The target is a putative Lambda repressor-like DNA-binding protein from Thiomonas.

Target sequence: MARKNNSMNATTHEAPAPITHWSGNFDKTQAHRPGGLLMAALVQCASERGQSMHEMAEAIGYSYPYLNLLIAGTRRVDQISDDFAQACALYLRVPRMTVLQLAGRIRPQDLFEPDLFHARALEPAMRFVAEDIMWGHLLTAELRASKAETQYCIVKLYEAATGKTLLPMELQARTLAREVHAMKRQLVKRRAALKRTQDSTAN

Starting minibinder sequence: MSMDELIDELEDELRERARKGDRRAEIYLKALKIFKERGNPTVLHLLLEAIVSSEDPDVAFKLFRIMRRYFE

In silico complex, binder last:
Amino acid sequence: MARKNNSMNATTHEAPAPITHWSGNFDKTQAHRPGGLLMAALVQCASERGQSMHEMAEAIGYSYPYLNLLIAGTRRVDQISDDFAQACALYLRVPRMTVLQLAGRIRPQDLFEPDLFHARALEPAMRFVAEDIMWGHLLTAELRASKAETQYCIVKLYEAATGKTLLPMELQARTLAREVHAMKRQLVKRRAALKRTQDSTAN
Amino acid sequence: MSMDELIDELEDELRERARKGDRRAEIYLKALKIFKERGNPTVLHLLLEAIVSSEDPDVAFKLFRIMRRYFE
Repeated sequence: MARKNNSMNATTHEAPAPITHWSGNFDKTQAHRPGGLLMAALVQCASERGQSMHEMAEAIGYSYPYLNLLIAGTRRVDQISDDFAQACALYLRVPRMTVLQLAGRIRPQDLFEPDLFHARALEPAMRFVAEDIMWGHLLTAELRASKAETQYCIVKLYEAATGKTLLPMELQARTLAREVHAMKRQLVKRRAALKRTQDSTAN
Repeated sequence: MSMDELIDELEDELRERARKGDRRAEIYLKALKIFKERGNPTVLHLLLEAIVSSEDPDVAFKLFRIMRRYFE
């Protein structure tokens, strides 16, 4: 690109313009595709660094045509290789976990059968949060009807804020289906144990 | 931009949404307060997952800038 190839650019050496929206050849409708947020993040980072898309691809260590297939949605971002995810993490300077989340490769529902997780652990946890004096008003009908991954995140944020444990995850060489059933039993046992602890002055 | 300025930008957006009745924005504001008080990056990952799940790219954009600054 001739304008971008004003080489030196020493006389026009400018900081990357602040990005007020997802930039480059990427628009918001593409960000809604599975993993589109990873591609948007790459384009944003390249723009902030004053890099062309070809320079970004070179910095990541992959071909521009390959990245363009991902941006266009022709190749699935949620199925990227571990090596590509690591290269993105190095380029973006974030943990590989962040890249995997933006790519949509790891979501809470991937750990459990969706209906079993929702019915057996998540629904009681959401009901518990809904009864909390400080949080209950935030659980609108819309949120209670939201996707399981949204409800999971709400419950985990509540646990972080309050220190309570509603969704324990202690795994060692077990199938996900059996773990969902064990987790429901574990919640019952933990409530009983918490009740005995809360009654410590009586004991 | 500094970490404080990036957080302020996201909080301003979330407060506007909360004023319009968006209860998710109120939850996200509570989470950001926890992050500011404790510095726990787990909260940032939980926020990102919640925002990715709700498919809100404008909020995701601002949160991602915070994460890059934090992990830089």

Structures and outcomes alike are computed here: a prediction, not an assay, decides each result.

## Variant 1: Arg23His

Is the binder variant Arg23His worth pursuing for binding?

Result: Not for binding, which is predicted to be about unchanged. In the binder's second helix, histidine rests against target Leu138 and Thr140 just as arginine does, so these contacts seem not to require arginine. The starting sequence remains the working design.

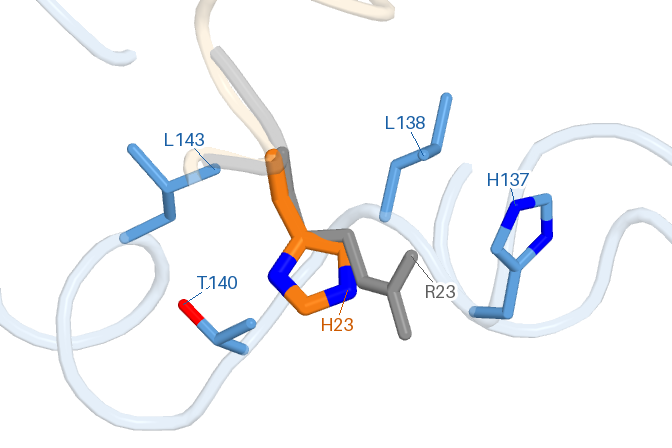
Arg23His near target Leu138 and Thr140, with the old side chain gray, the new one orange and target residues blue. These views use one predicted model apiece and draw its polar contacts as dashes; the text goes by what most predictions agree on, which may be fewer bonds.

## Variant 2: Leu48Lys

Does Leu48Lys leave binding better or worse than in the working design?

Result: Worse, by prediction. Leu48, in the binder's third helix, lies against target Gln101 and Leu102. The lysine variant cannot be placed reliably, so a penalty for burying its charge is only a possible explanation. Leucine stays.

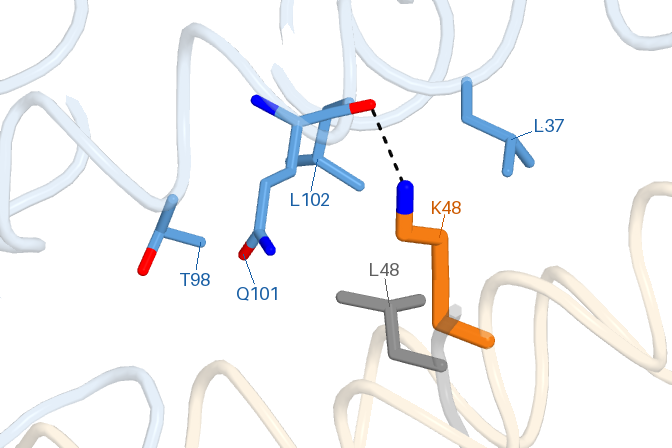
Leu48Lys beside target Gln101 and Leu102.

## Variant 3: Leu48Tyr

Does Leu48Tyr reduce binding to the target?

Result: Yes, it reduces predicted binding, and leucine stays. Again the modelled arrangement is too uncertain to read. The space by target Gln101 and Leu102 may suit a compact hydrophobic side chain better than a bulky or charged one.

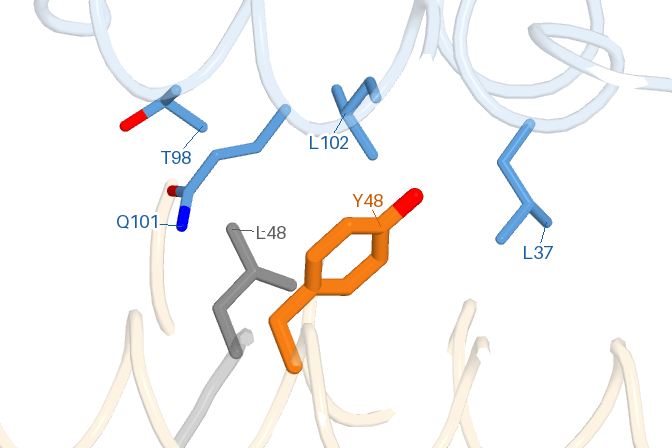
Leu48Tyr among target Leu37, Thr98, Gln101 and Leu102.

## Variant 4: Ala31Gly

Is Ala31Gly likely to strengthen binding?

Result: Yes, stronger binding is predicted. Binder Ala31, in the second helix, meets target Leu157, which glycine only grazes. A thinner contact does not explain the gain, especially as glycine usually destabilizes helices. Gly31 enters the working design.

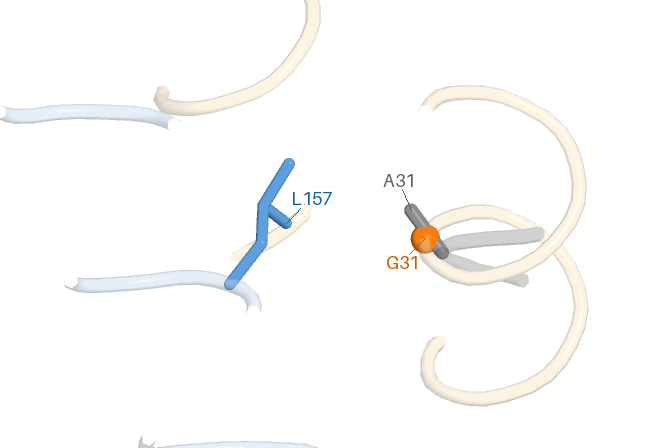
Ala31Gly next to target Leu157.

## Variant 5: Ile27Tyr

Is the Ile27Tyr variant worth pursuing for binding?

Result: No, it is predicted to bind worse. Binder Ile27, in the second helix, occupies a hydrophobic patch formed by target Trp135, Leu138 and Ile154. Tyrosine keeps those partners and adds target Leu157, but its large ring and polar hydroxyl may fit poorly there. The mutation is dropped.

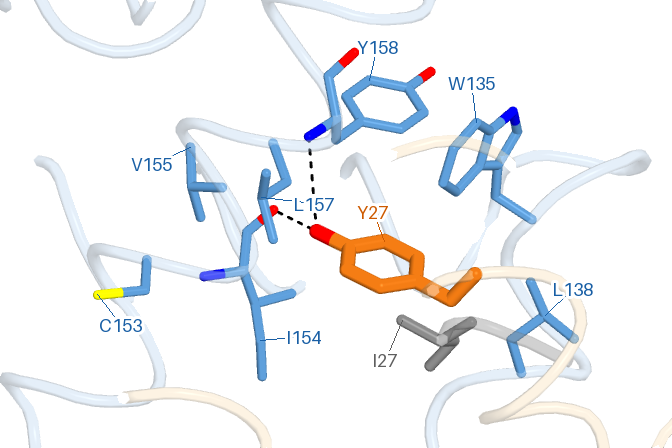
Ile27Tyr among target Trp135, Leu138, Ile154 and Leu157.

## Variant 6: Glu9Lys

Does the binder hold the target better or worse with Glu9Lys?

Result: Worse, in the model. Glu9, in the binder's first helix, only brushes target Thr20, and lysine finds no lasting partner. Elsewhere, binder Ile27 loses target Trp135, while binder Glu55 gains a salt bridge to target Lys147. These mixed shifts offer no clear cause. Glu9 stays.

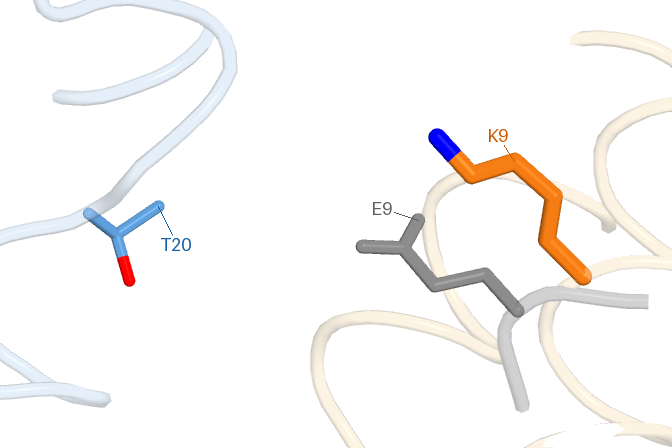
Glu9Lys near target Thr20.

## Variant 7: Arg68Ala

Does Arg68Ala reduce binding?

Result: Yes, computed binding falls. Arg68, in the binder's fourth helix, forms a salt bridge with target Glu48, hydrogen-bonds to the backbone of target Leu92 and lies along target Cys45 and Val94. Alanine makes only glancing contacts. That loss probably outweighs any relief of repulsion from nearby target Arg49, and the mutation is discarded.

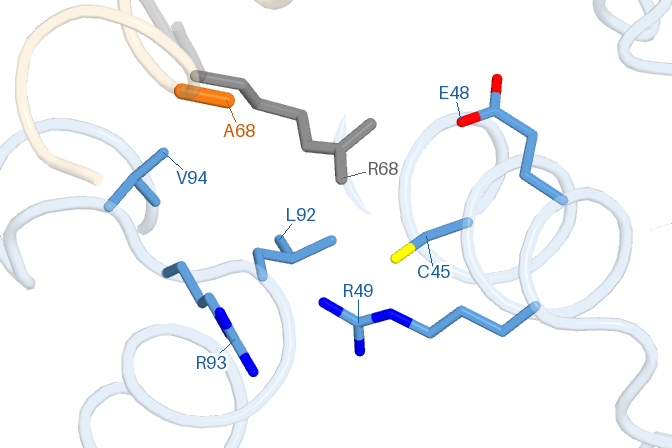
Arg68Ala with target Cys45, Glu48, Arg49, Leu92 and Val94.

## Variant 8: Arg23Leu

Is Arg23Leu likely to strengthen binding?

Result: No, it is expected to be about neutral. Binder Arg23 now touches target Thr140 and Leu143, and leucine keeps only Thr140. Together with the histidine result, this suggests a tolerant position. The working design keeps arginine.

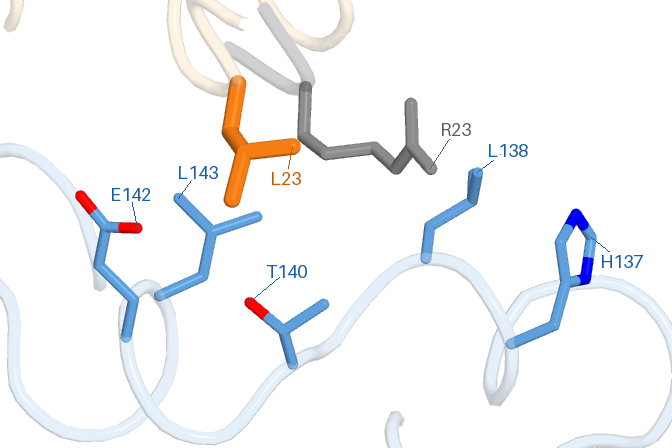
Arg23Leu near target Thr140 and Leu143.

## Variant 9: Thr42Glu

Is Thr42Glu worth pursuing for binding?

Result: Yes, the variant is predicted to bind better. Neither side chain at this third-helix position engages the target consistently. Binder Pro57 gains contact with target Ala31, but that distant change does not readily explain the improvement. Glu42 is carried forward.

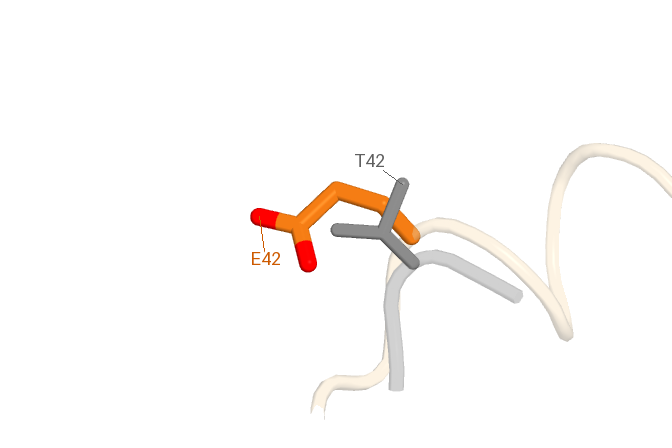
Thr42Glu, with no target residue close enough to draw.

## Variant 10: Ile27Leu

Does Ile27Leu leave binding better or worse?

Result: Better, by prediction. Leucine keeps target Ile154 and trades target Leu138 for Leu157, while binder Arg24 gains a hydrogen bond to target Thr150. Tyrosine also reaches Leu157, so the benefit more plausibly comes from leucine's aliphatic shape than from that contact alone. Leu27 joins the working design.

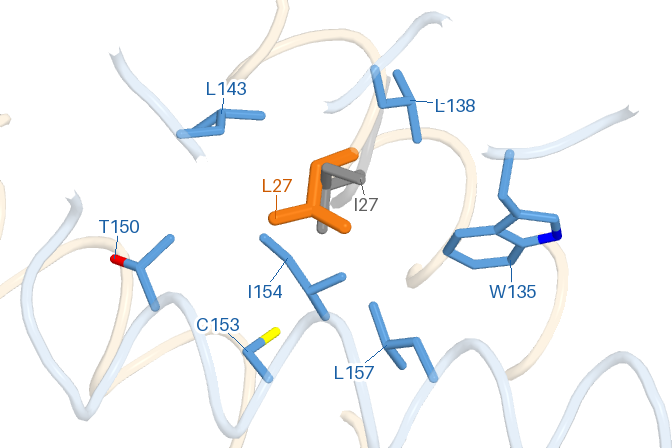
Ile27Leu among target Leu138, Thr150, Ile154 and Leu157.

## Variant 11: Leu48His

Does Leu48His reduce binding to the target?

Result: Yes, predicted binding drops sharply. Histidine still meets target Leu102 and hydrogen-bonds to target Gln101, but binder His45 loses its contact with target Met97 and hydrogen bonds to target Thr98 and Gln101. A polar ring here appears to unsettle its neighbour. Leucine stays.

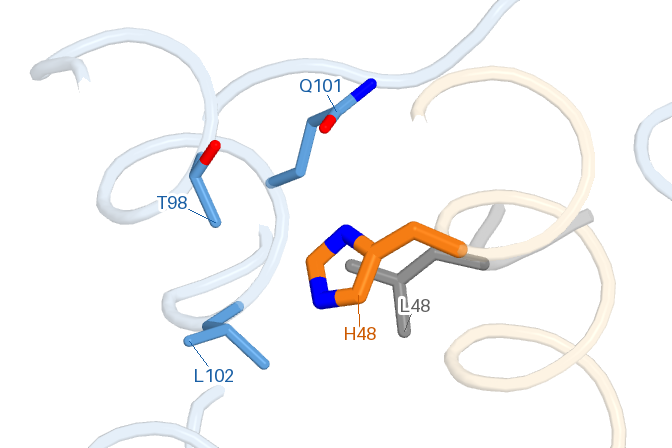
Leu48His beside target Thr98, Gln101 and Leu102.

## Variant 12: Glu49Val/Arg68Ile

Is Glu49Val/Arg68Ile likely to strengthen binding?

Result: No, it is expected to weaken it greatly. Binder Glu49, in the third helix, hydrogen-bonds to target Gln101, whereas valine simply rests against target Pro108. Binder Ile68 cannot keep the salt bridge to target Glu48, although binder Arg65 picks one up. Either polar loss could matter, and neither mutation is kept.

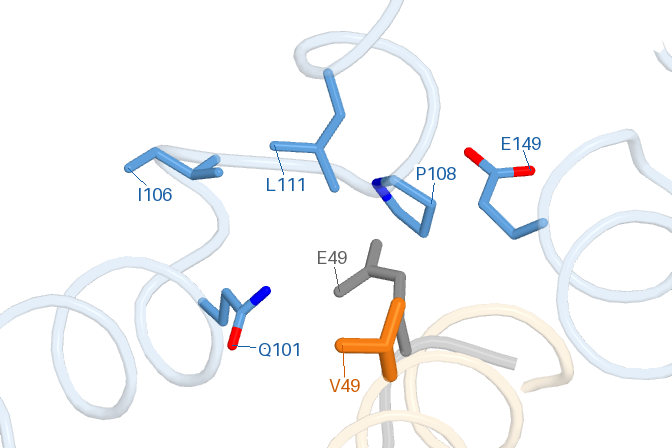
Glu49Val near target Gln101, Pro108 and Glu149.

## Variant 13: Phe61Met/Arg68Lys

Is the Phe61Met/Arg68Lys variant worth pursuing for binding?

Result: Yes, modelled binding improves. In the binder's fourth helix, flexible Met61 keeps target Ala40, Ala41 and Gln44 and exchanges target Phe26 for Leu37. Binder Lys68 preserves the salt bridge to target Glu48 without arginine's close approach to the like-charged target Arg49. Better fit, less repulsion or both may contribute. Both mutations are carried forward.

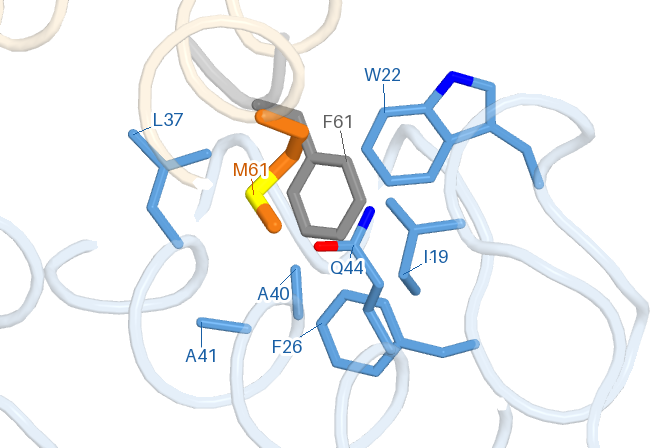
Phe61Met among target Phe26, Leu37, Ala40, Ala41 and Gln44.

## Variant 14: Lys30Ile/Pro57Val

Is binding better or worse with Lys30Ile/Pro57Val?

Result: Worse, as computed. Binder Lys30, in the second helix, spans target Trp135 and Leu138, but the shorter isoleucine reaches only Trp135. In the fourth helix, replacing binder Pro57 with valine keeps target His32 and swaps target Trp22 and Lys28 for Ala31 and Leu37. The effects cannot be separated, and both mutations are dropped.

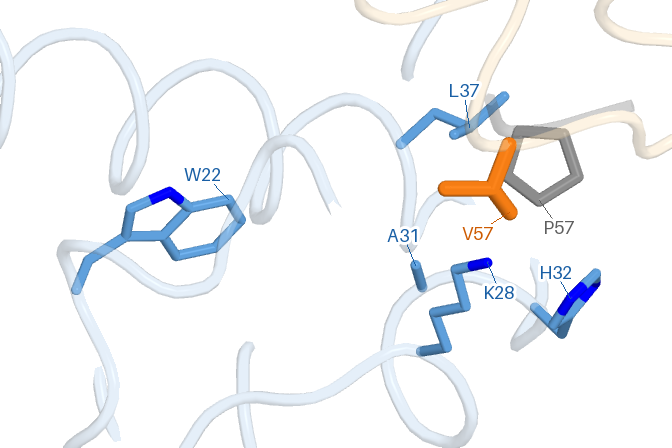
Pro57Val with target Trp22, Lys28, Ala31, His32 and Leu37.

## Variant 15: Arg38Lys/Ser53Leu

Does Arg38Lys/Ser53Leu reduce binding?

Result: Yes, the predicted loss is large. In the binder's second helix, Lys38 retains arginine's hydrogen bond to the backbone of target Ala160 but no longer nestles against that residue. In the third helix, binder Leu53 still touches target Glu149 but loses serine's backbone hydrogen bond with target Lys147. Either change may be responsible, and the working design stands.

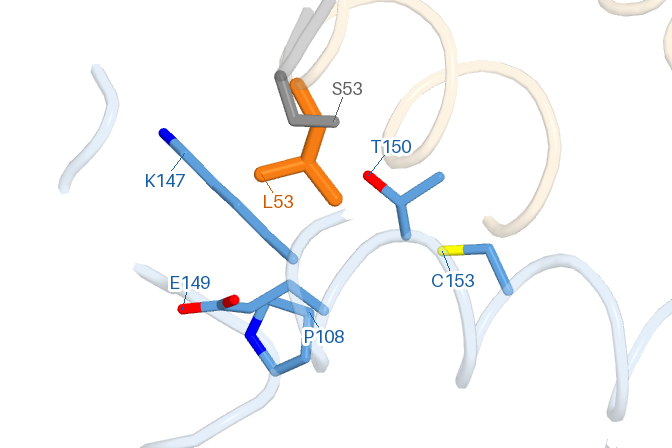
Ser53Leu near target Lys147, Glu149 and Thr150.

## Variant 16: Leu47Phe

Is Leu47Phe likely to strengthen binding?

Result: No, much weaker binding is predicted. Binder Leu47, in the third helix, only skims target Cys153 and Leu157, and phenylalanine has no persistent target partner. Binder Val43 also loses target Leu157, and binder Arg24 loses target Leu143. The larger ring may disturb how the binder's own helices fit together. Leucine stays.

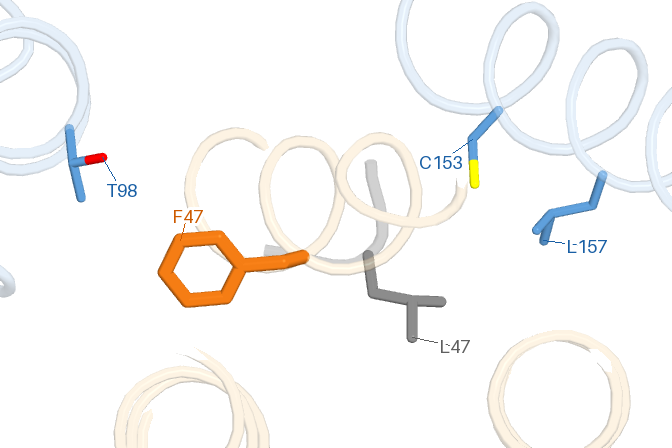
Leu47Phe with target Thr98, Cys153 and Leu157.

## Variant 17: Ser53Leu/Phe71Tyr

Is Ser53Leu/Phe71Tyr worth pursuing for binding?

Result: No, this variant is predicted to bind far worse. Tyr71, in the binder's fourth helix, lies against target Pro95 as phenylalanine does. Binder Leu53 again lacks the hydrogen bond with target Lys147, and in both Ser53Leu variants binder Arg24 loses its hydrogen bond to target Thr150. That casts suspicion on Ser53Leu, though it is never tested alone. Neither mutation is kept.

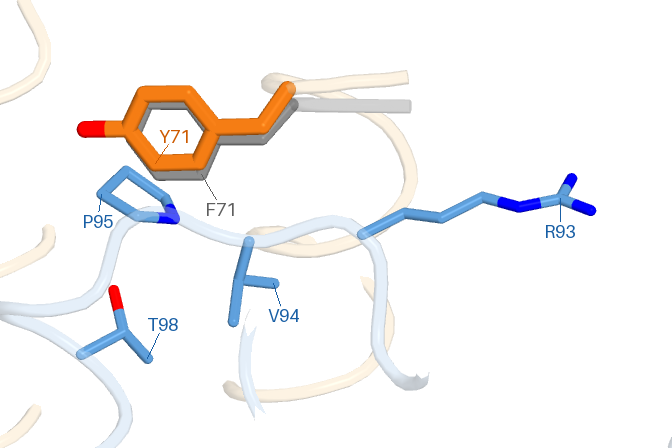
Phe71Tyr beside target Val94, Pro95 and Thr98.

## What the target wants

The best design carries Ile27Leu/Ala31Gly/Thr42Glu/Phe61Met/Arg68Lys. It is predicted to bind far better than the start, with a confidently modelled interface.

Final sequence: MSMDELIDELEDELRERARKGDRRAELYLKGLKIFKERGNPEVLHLLLEAIVSSEDPDVAMKLFRIMKRYFE

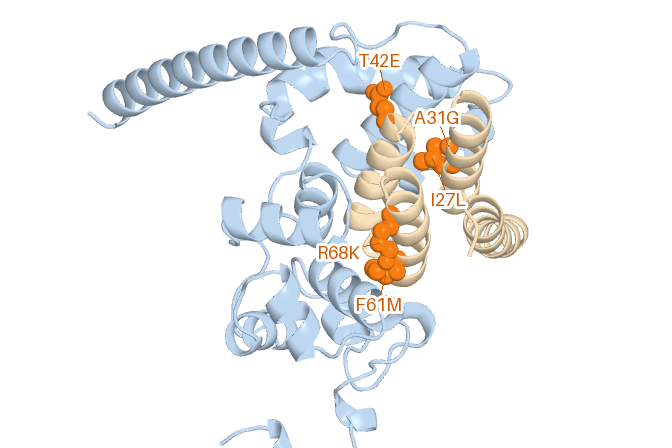
The final complex, with the target pale blue, the binder pale orange and side chains that differ from the start as orange spheres.

The predictions favor an interface carried by the binder's second, third and fourth helices, with medium-sized hydrophobic side chains at binder positions 27 and 48. Leucine does best of those tried at both, facing target Ile154 and Leu157 from position 27 and target Gln101 and Leu102 from position 48. Binder Met61, adopted as part of a pair, and the untested Phe64 extend this hydrophobic surface.

Around it, the favored designs keep specific polar partners: a positive charge at binder position 68 for target Glu48, binder Glu49 for target Gln101, binder Ser53 for target Lys147 and binder Arg38 for target Ala160. Only position 68 among these is tested alone. Binder Gly31 and Glu42 help for reasons the contacts leave open, and position 23 tolerates histidine or leucine.

In the binder, the predictions argue against lysine, tyrosine or histidine at 48, aromatic bulk at 27 or 47, lysine at 9, removing the charge at 68 and, less certainly, leucine at 53.